The target is an ArnR1-like winged helix-turn-helix domain-containing protein from Candidatus Thermoplasmatota.

Target sequence: MARRYRTKVTLYYEILRSVRDRGAAQPTRIMYDVNLPYSKLKEMLEEMVSKGLLAERREGKSVEYSITEEGLRLLVKLEDVLRSLRRLGLQV

Starting nanobody, numbered sequentially rather than by an antibody scheme: QVQLVESGGGLVQAGGSLRLSCAASGSLSSSYRMGWYRQAPGKQRELVAAIARSGLMDYADSVKGRFTLSRDNAKNTVYLQMNSLKPEDTAVYYCNVTDRRAYWGQGTQVTVSS

Predicted complex (target, then binder):
């Protein structure tokens, strides 16, 4: 499991990127990409859906997440900021 | 239901260009996202370029400045102009439409020889 502390902003970025990169993603795939325990990931996914950053779709027993337009806007901004910080040698 | 038809793939030498097209048919909402993903053998499928309903463009870092996505809303069609192609661009390219769920084309092979 990940022992490295990551801020909420970094976790939001990693989750948004995972979902965007896959087109749509089930929680198990997001867990793998982000290396988070299920209970923590579930909490964050529910929050991100409530904030309109992700959309949830349930079909039978399975659930998938996709990135919303607002989530994509945030992801693009975060990628730009993180790139700039890394270029300056700042740890993110 | 949504059906996607890709075309334009093929074999090209490094430094060359290809233009992919994808036409969507069926029941699309006015709020779909459309674009291209690719998958090389043994690798995870990755985003190449996509355009949101608003016109917001999303490009992978590896293709920025070389690939250009455009959309013809009247035909529900997106085009991917791929310039300055490199061997690492070799992959199966899949058209994608995301409208609360993801729809995928069958894929078109792009092979860039060195």
């Amino acid at each position: 499991m990940a022992r490295r502390y990551r801020t909420k902003v970094t976790l939001y970025y990693e989750i948004l990127r995972s979902v965007r990169d896959r087109g749509a993603a089930q929680p198990t795939r997001i867990m793998y990409d982000v290396n988070l325990p299920y209970s923590k990931l579930k909490e964050m996914l529910e929050e991100m859906v409530s904030k309109g950053l992700l959309a949830e779709r349930r079909e039978g027993k399975s659930v998938e997440y996709s990135i919303t337009e607002e989530g994509l806007r945030l992801l693009v901004k975060l990628e730009d900021v993180l790139r700039s910080l890394r270029r300056l040698g700042l740890q993110v | 239901q949504v059906q996607l038809v890709e075309s334009g793939g093929g074999l090209v030498q490094a430094g060359g260009s290809l233009r992919l097209s994808c036409a969507a048919s069926g029941s699309l909402s006015s709020s779909y996202r459309m674009g291209w993903y690719r998958q090389a053998p043994g690798k995870q499928r990755e985003l190449v370029a996509a355009i949101a309903r608003s016109g917001l463009m999303d490009y992978a870092d590896s293709v920025k400045g070389r690939f250009t996505l455009s959309r013809d809303n009247a035909k529900n069609t997106v085009y991917l102009q791929m310039n300055s192609l490199k061997p690492e661009d070799t992959a199966v390219y899949y058209c994608n439409v995301t409208d609360r769920r993801a729809y995928w084309g069958q894929g078109t092979q792009v092979t860039v020889s060195s």

The structures and binding effects below may be plausible, but all are computed and none is measured.

The first mutant is L28I/A52T. The binder's Leu28, in CDR1, has no lasting contact with the target, while Ala52, in CDR2, rests against the target's Glu69. The pair comes out ahead of the starting design in the prediction, and both edits are kept. Ile28 still makes no steady contact, but Thr52 keeps the packing and adds a hydrogen bond to Glu69. A hydroxyl meeting a carboxylate is the likelier source of the gain, though the edits are not tested separately.

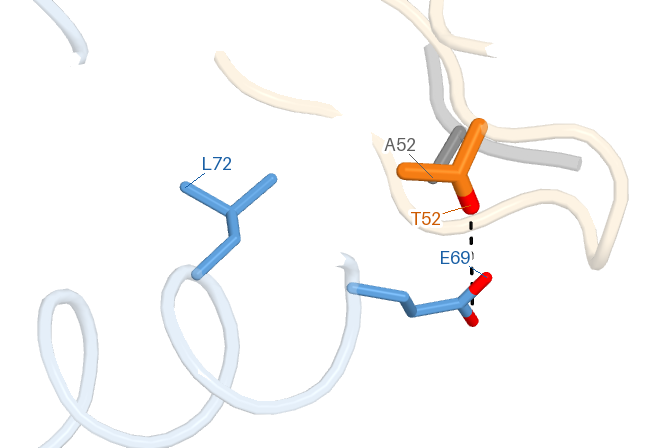
A52T beside target Glu69 and Leu72, with the old side chain in gray, the new one in orange and target residues in blue. Only one of the repeated predictions is pictured each time, with dashes for its possible hydrogen bonds; the text counts only contacts that most of the models share.

R33G removes a CDR1 side chain that only grazes the target's Arg20, Ile67 and Leu72. By the model, this mutant is far less likely to bind than the best design so far. It cannot be placed reliably on the target, so there are no new contacts to read. Glycine may leave a gap and make the loop too flexible.

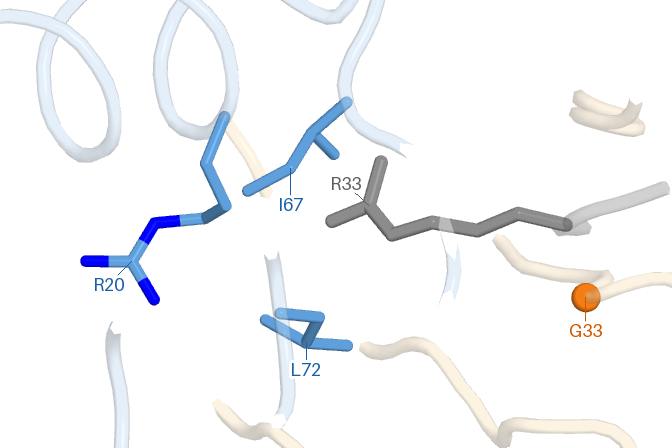
R33G, with target Arg20, Ile67 and Leu72.

S54Y/R100S changes two loops. Ser54 in CDR2 hydrogen bonds to the target's Glu69 and Arg73, and Arg100 in CDR3 to the backbone of target Glu56. The mutant ranks far lower, and the model finds no convincing arrangement for the complex. Losing those bonds or crowding the helix with a tyrosine could be responsible, but the two effects can't be separated.

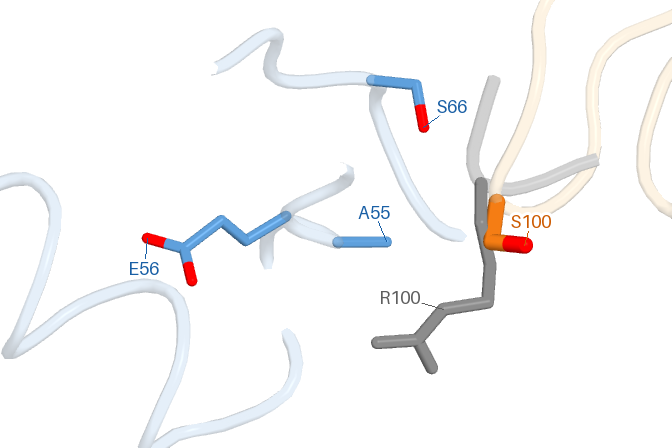
R100S, with target Ala55, Glu56 and Ser66.

L56R puts a charge in CDR2, where leucine lies against Leu72 and Arg73 on a target helix. The predicted effect is strongly negative, with no trustworthy binding mode. Arginine probably gives up hydrophobic packing while bringing a positive charge close to Arg73.

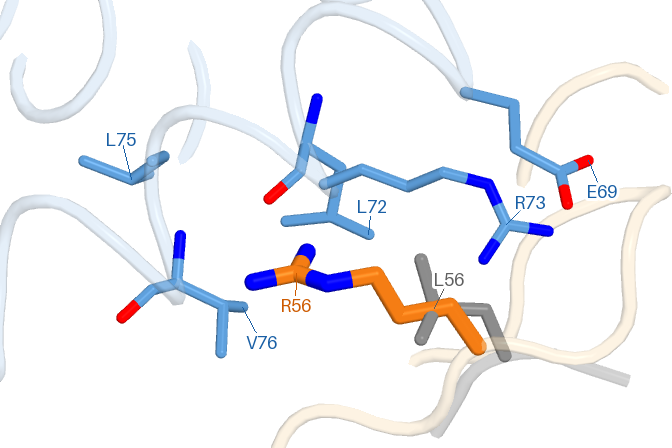
The L56R variant laid onto the earlier design's pose, near target Leu72, Arg73 and Val76.

R33L returns to the CDR1 arginine and its glancing contacts with target Arg20, Ile67 and Leu72. The result is a better predicted binder, so Leu33 joins Ile28 and Thr52 in the best design so far. The leucine settles against the target's Ile67, Glu69 and Leu72, a partly hydrophobic patch that seems to suit a compact nonpolar side chain better than a long charged one or none at all. The hydrogen bonds to Glu69 also shift: the binder's Ser31 and the backbone of its Arg53 become partners, while Ser54 lets go.

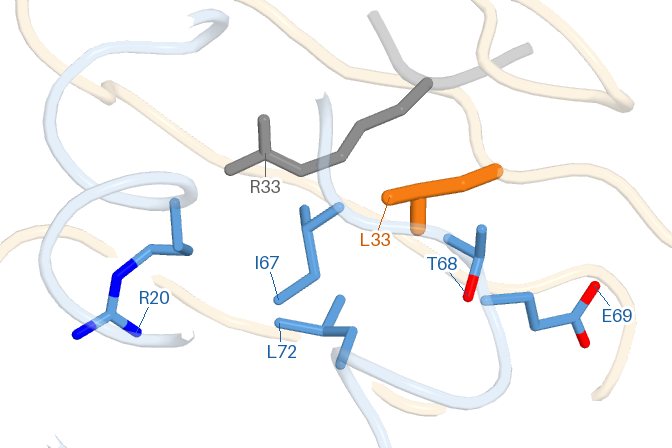
R33L among target Arg20, Ile67, Thr68, Glu69 and Leu72.

A50T enlarges a CDR2 alanine that just brushes the target's Leu72. The ranking is essentially unchanged, and the edit is not kept. Threonine makes the same faint contact, and the binder's Arg53 loses its backbone hydrogen bond to target Glu69. There appears to be room for a little more side chain, but no reward for it.

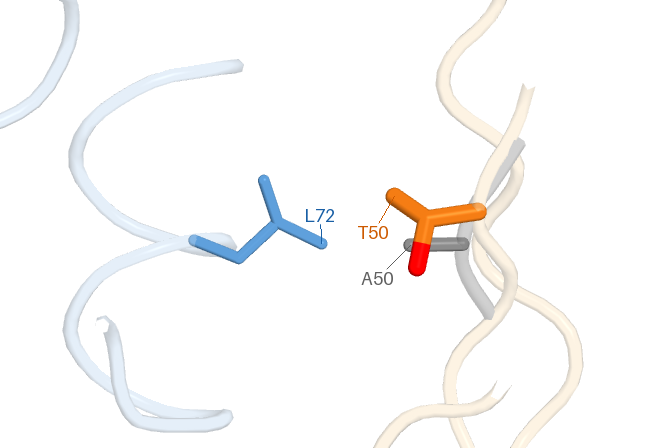
A50T next to target Leu72.

S31P/D58E alters Ser31 in CDR1, now hydrogen bonded to target Glu69, and Asp58 in CDR2. That aspartate forms a salt bridge with the target's Arg20, leans on Leu72 and Val76, and sits near the like-charged Glu79. This mutant comes out far behind in the prediction. Pro31 has no hydroxyl and hardly reaches Glu69. Glu58 keeps the salt bridge, the Val76 contact and its closeness to Glu79, but comes off Leu72. The missing hydrogen bond, a stiffer loop or the longer acid could each contribute.

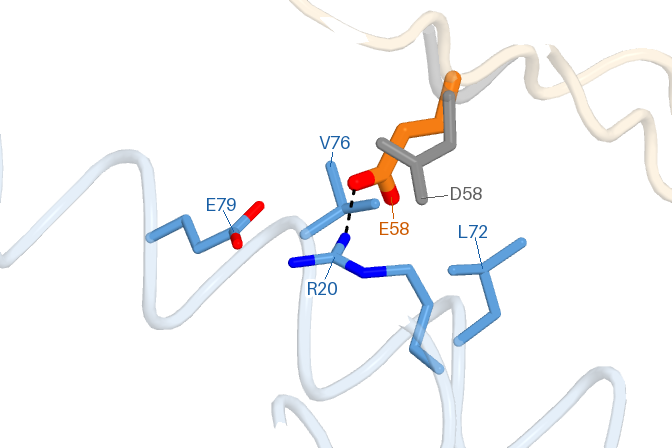
D58E, with target Arg20, Leu72, Val76 and Glu79.

A102H is in CDR3, where alanine lightly touches Arg57 and Ser66 on the target's strands. It ranks lower than the best design so far. Histidine lies against target Arg57, Glu64 and Ser66 and hydrogen bonds to Ser66, but the binder's Arg101 loses its packing against Arg57. The new contacts may not repay the cost of fitting a larger residue into the loop.

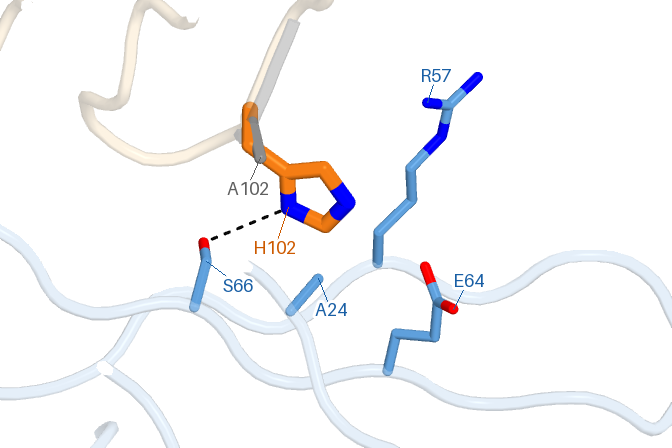
A102H, with target Ala24, Arg57, Glu64 and Ser66.

L56W swaps in a large aromatic for the CDR2 leucine, which at this stage touches target Arg73 and Val76. It is a much poorer predicted binder. Tryptophan contacts Leu72 and Val76, leaving Arg73, and the binder's Leu33 comes away from target Ile67. Binder Asp58 moves clear of target Glu79, but that is no rescue. The ring probably shifts the neighboring packing, so hydrophobicity alone seems insufficient here.

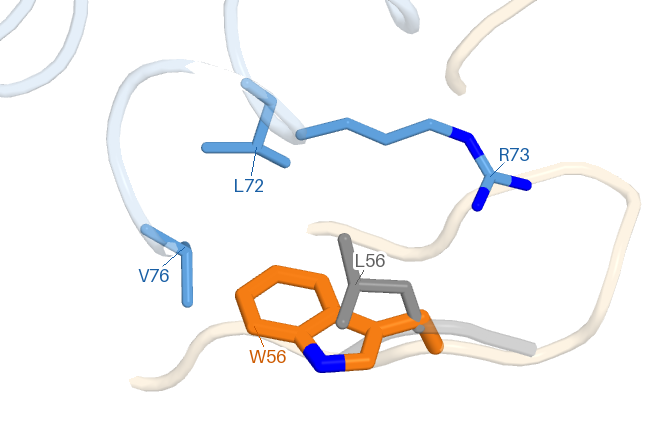
L56W against target Leu72, Arg73 and Val76.

S31A takes away only the hydroxyl that CDR1 offers to the target's Glu69. The predicted effect is negative. Ala31 has no stable contact, and the binder's Leu33 also loses its hold on Glu69. Because the edit is so small, it is good evidence that the serine's hydrogen bond helps seat this loop.

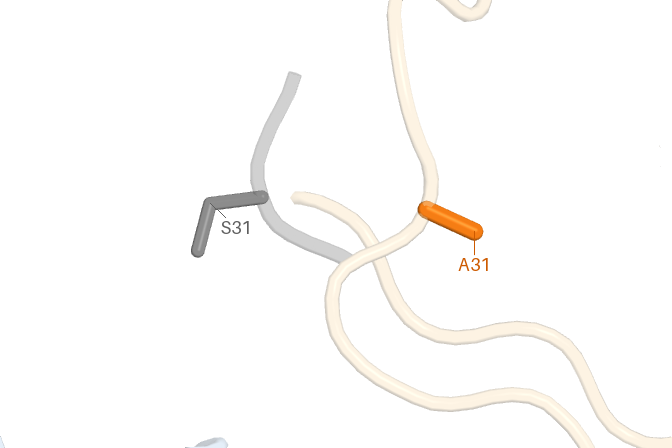
S31A, with the old binder laid onto the new pose and no target residue close enough to draw.

A102Q puts a flexible polar side chain where the CDR3 alanine skims target Arg57 and Ser66. The model makes this mutant less likely to bind. Glutamine hydrogen bonds to the backbone of target Gly23 and touches Ala24 and Ser66. Meanwhile, binder Leu33 loses target Ile67 and Glu69, and the framework's Gln44 loses its hydrogen bond to target Arg22. As with histidine, local gains seem to come at the expense of the wider fit.

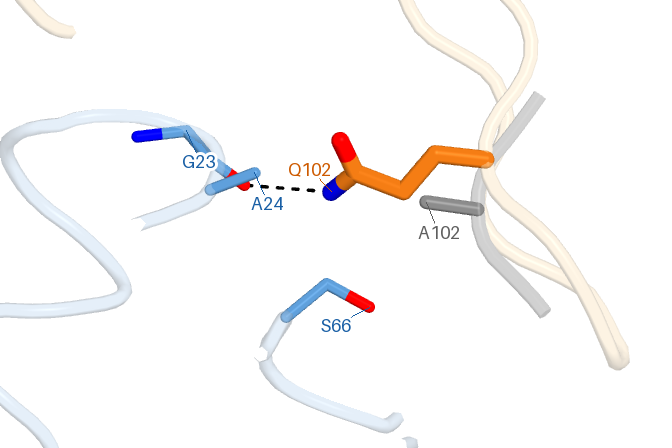
A102Q, with target Gly23, Ala24 and Ser66.

R100Y replaces a CDR3 arginine that, in the best design so far, is only in marginal contact with target Ala55 and Glu56. It comes out behind in the prediction. Tyrosine engages those residues no more closely, while the binder's Ser31 and Leu33 both lose their contacts with target Glu69. The effect may be indirect, since the local contacts don't explain it.

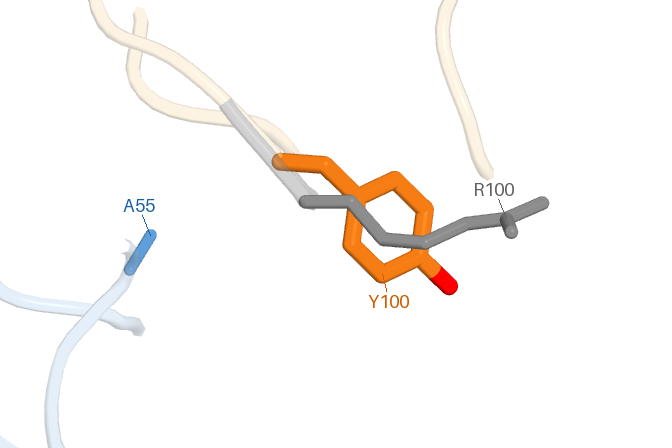
R100Y near target Ala55.

L56Q sets a neutral polar residue where the CDR2 leucine meets target Arg73 and Val76. This mutant ranks lower. Glutamine stays against Arg73 but gives up Val76, presumably because an amide is a poor match for valine's methyl groups.

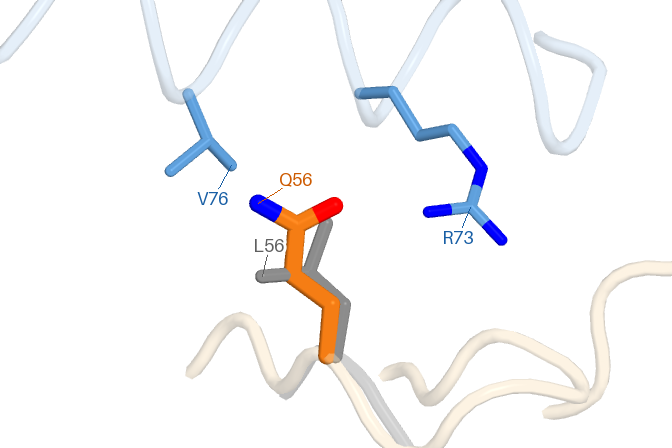
L56Q, with target Arg73 and Val76.

S31K/L56Y changes both the serine bonded to target Glu69 and the leucine resting on target Arg73 and Val76. Binding is much less likely, by the model. Lys31 trades the Glu69 bond for a salt bridge with target Glu70, and Tyr56 retains only Val76. In CDR3, Thr98 gains contact with target Thr68, while Arg101 stops packing against target Arg57. Other edits at both 31 and 56 are unfavorable alone, so both may share the blame.

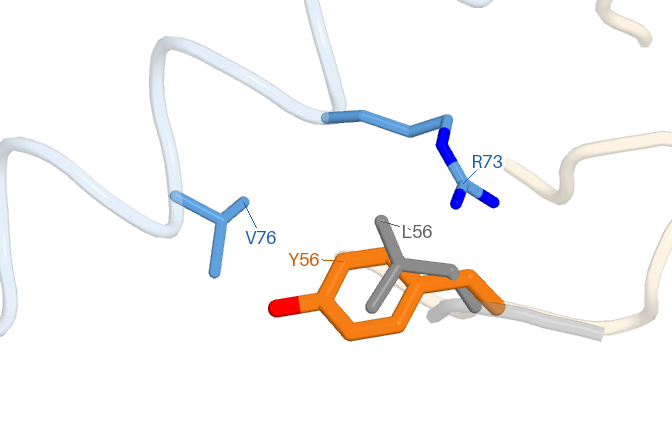
L56Y, with target Arg73 and Val76.

R100L tries an aliphatic residue in place of the CDR3 arginine at the fringe of target Ala55 and Glu56. It gives a poorer predicted binder. Leucine stays just as loosely engaged. Elsewhere, binder Ser31 loses its bond to target Glu69, binder Arg101 slips off target Arg57, and binder Asp58 moves away from target Glu79. Tyrosine also costs the Ser31 bond, which hints that Arg100 helps maintain the overall orientation.

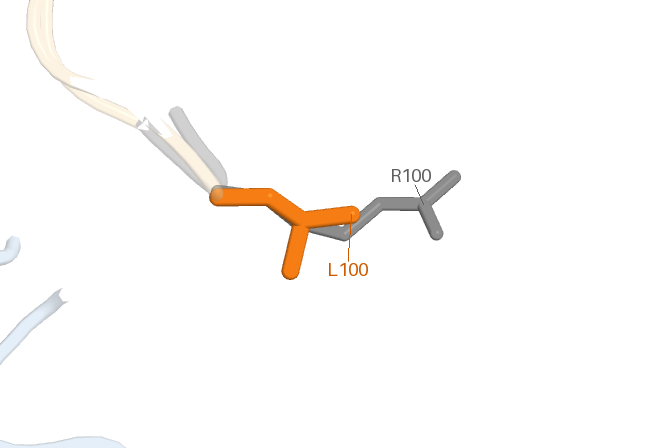
R100L, with no target residue near enough to be shown.

A50F adds a phenyl ring to the CDR2 alanine that just reaches target Leu72. The predicted effect is large and negative. Phenylalanine contacts target Arg20 instead, and the interface rearranges. The binder gains a hydrogen bond from Ser54 to target Glu69 and a salt bridge from Arg101 to target Glu59. It loses the Ser31 bond to Glu69, the Leu33 contact with target Ile67, and a backbone hydrogen bond between framework Leu47 and target Asp21. A space that tolerates threonine is probably too tight for a ring.

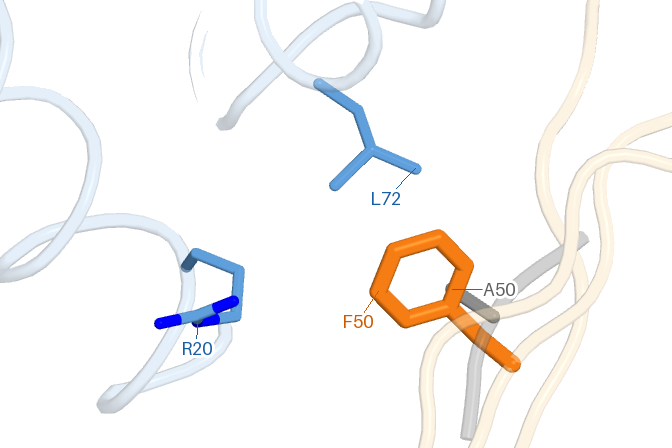
A50F, with target Arg20 and Leu72.

S31D puts an acid in place of the CDR1 serine that hydrogen bonds to target Glu69. The mutant falls behind the best design so far in the prediction. Asp31 sits close to Glu69, so a hydrogen bond likely turns into repulsion between two negative charges.

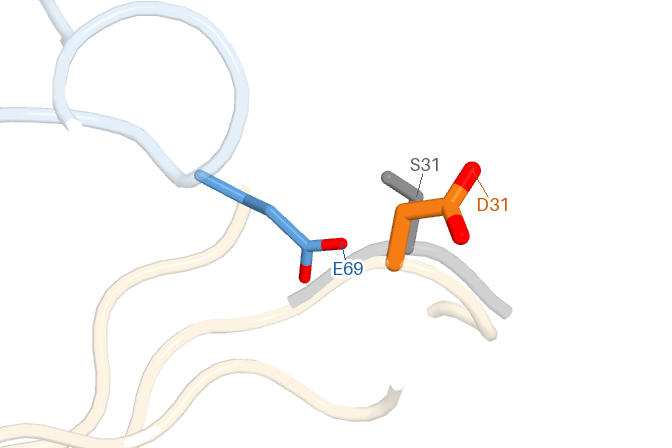
S31D beside target Glu69.

D58S removes the CDR2 charge that pairs with target Arg20, at a position that also touches target Leu72 and Val76 and lies near Glu79. It ranks about level, and Asp58 stays. Serine hydrogen bonds to Arg20 and keeps Leu72, though the Val76 contact goes, as does the packing of binder Arg101 against target Arg57. Relief from Glu79's negative charge may offset the loss of the salt bridge.

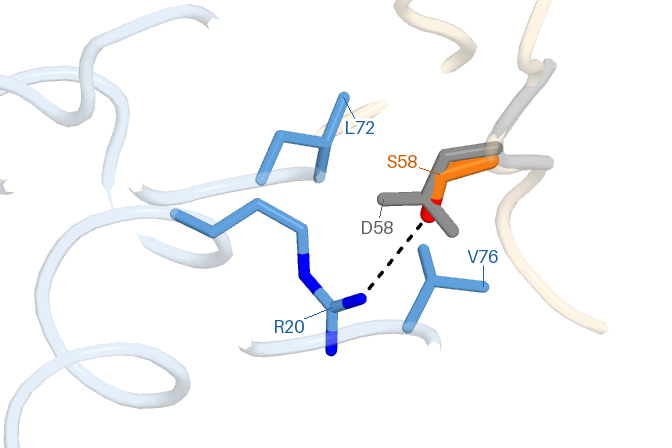
D58S, with target Arg20, Leu72 and Val76.

T98N edits a CDR3 threonine that sits loosely beside target Ala55, Ser66, Ile67 and Thr68. It comes out far ahead in the prediction and is kept. Asparagine hydrogen bonds to the backbone of Ile67, on a target strand. Its amide extends farther than threonine's hydroxyl, which probably lets it turn several vague contacts into a well-placed bond.

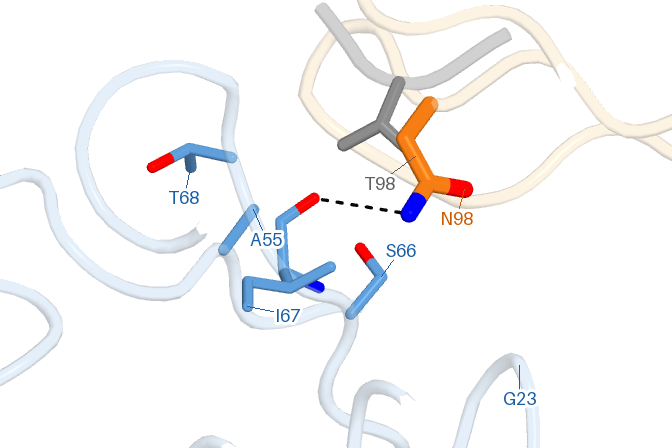
T98N among target Gly23, Ala55, Ser66, Ile67 and Thr68.

The best design overall is L28I/R33L/A52T/T98N, a far better predicted binder than the starting nanobody, with a confidently modelled interface.

Final sequence: QVQLVESGGGLVQAGGSLRLSCAASGSISSSYLMGWYRQAPGKQRELVAAITRSGLMDYADSVKGRFTLSRDNAKNTVYLQMNSLKPEDTAVYYCNVNDRRAYWGQGTQVTVSS

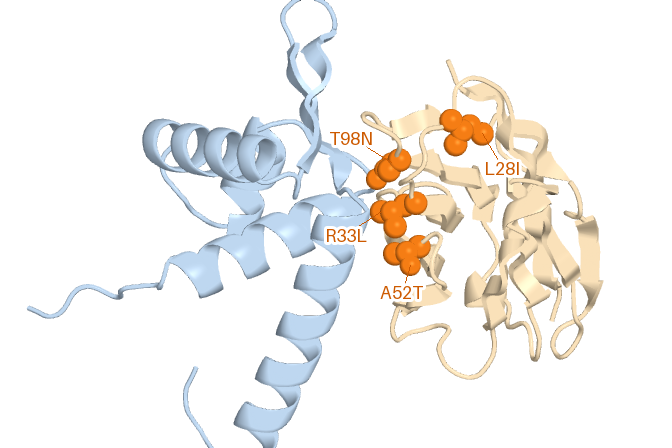
The final complex, with the target in pale blue, the binder in pale orange and the side chains that differ from the start as orange spheres.

For this target, the predictions favor modest side chains fitted closely to the stretch from Ile67 to Val76. Leucines at binder positions 33 and 56 cover its hydrophobic surface, and Asn98 bonds to the backbone of target Ile67. Target Glu69 is best met by neutral hydrogen bond donors, namely Ser31 and the Arg53 backbone, with Thr52 packed alongside, although that threonine's own contribution is never isolated. Binder position 58 favors a short polar partner for target Arg20, either aspartate or serine. The framework's Tyr37, Gln44, Arg45, Leu47 and Trp104 hold the target's Arg20 to Gly23 segment, but no edit tests them.

The predictions also favor keeping binder positions 50 and 102 small and leaving Arg100 in place, despite its sparse contacts. They disfavor glycine at 33, charged, polar or aromatic replacements at 56, and giving up the hydroxyl at 31. Be wary of a larger side chain that collects new contacts, because in these models it often loosens existing ones and ranks lower.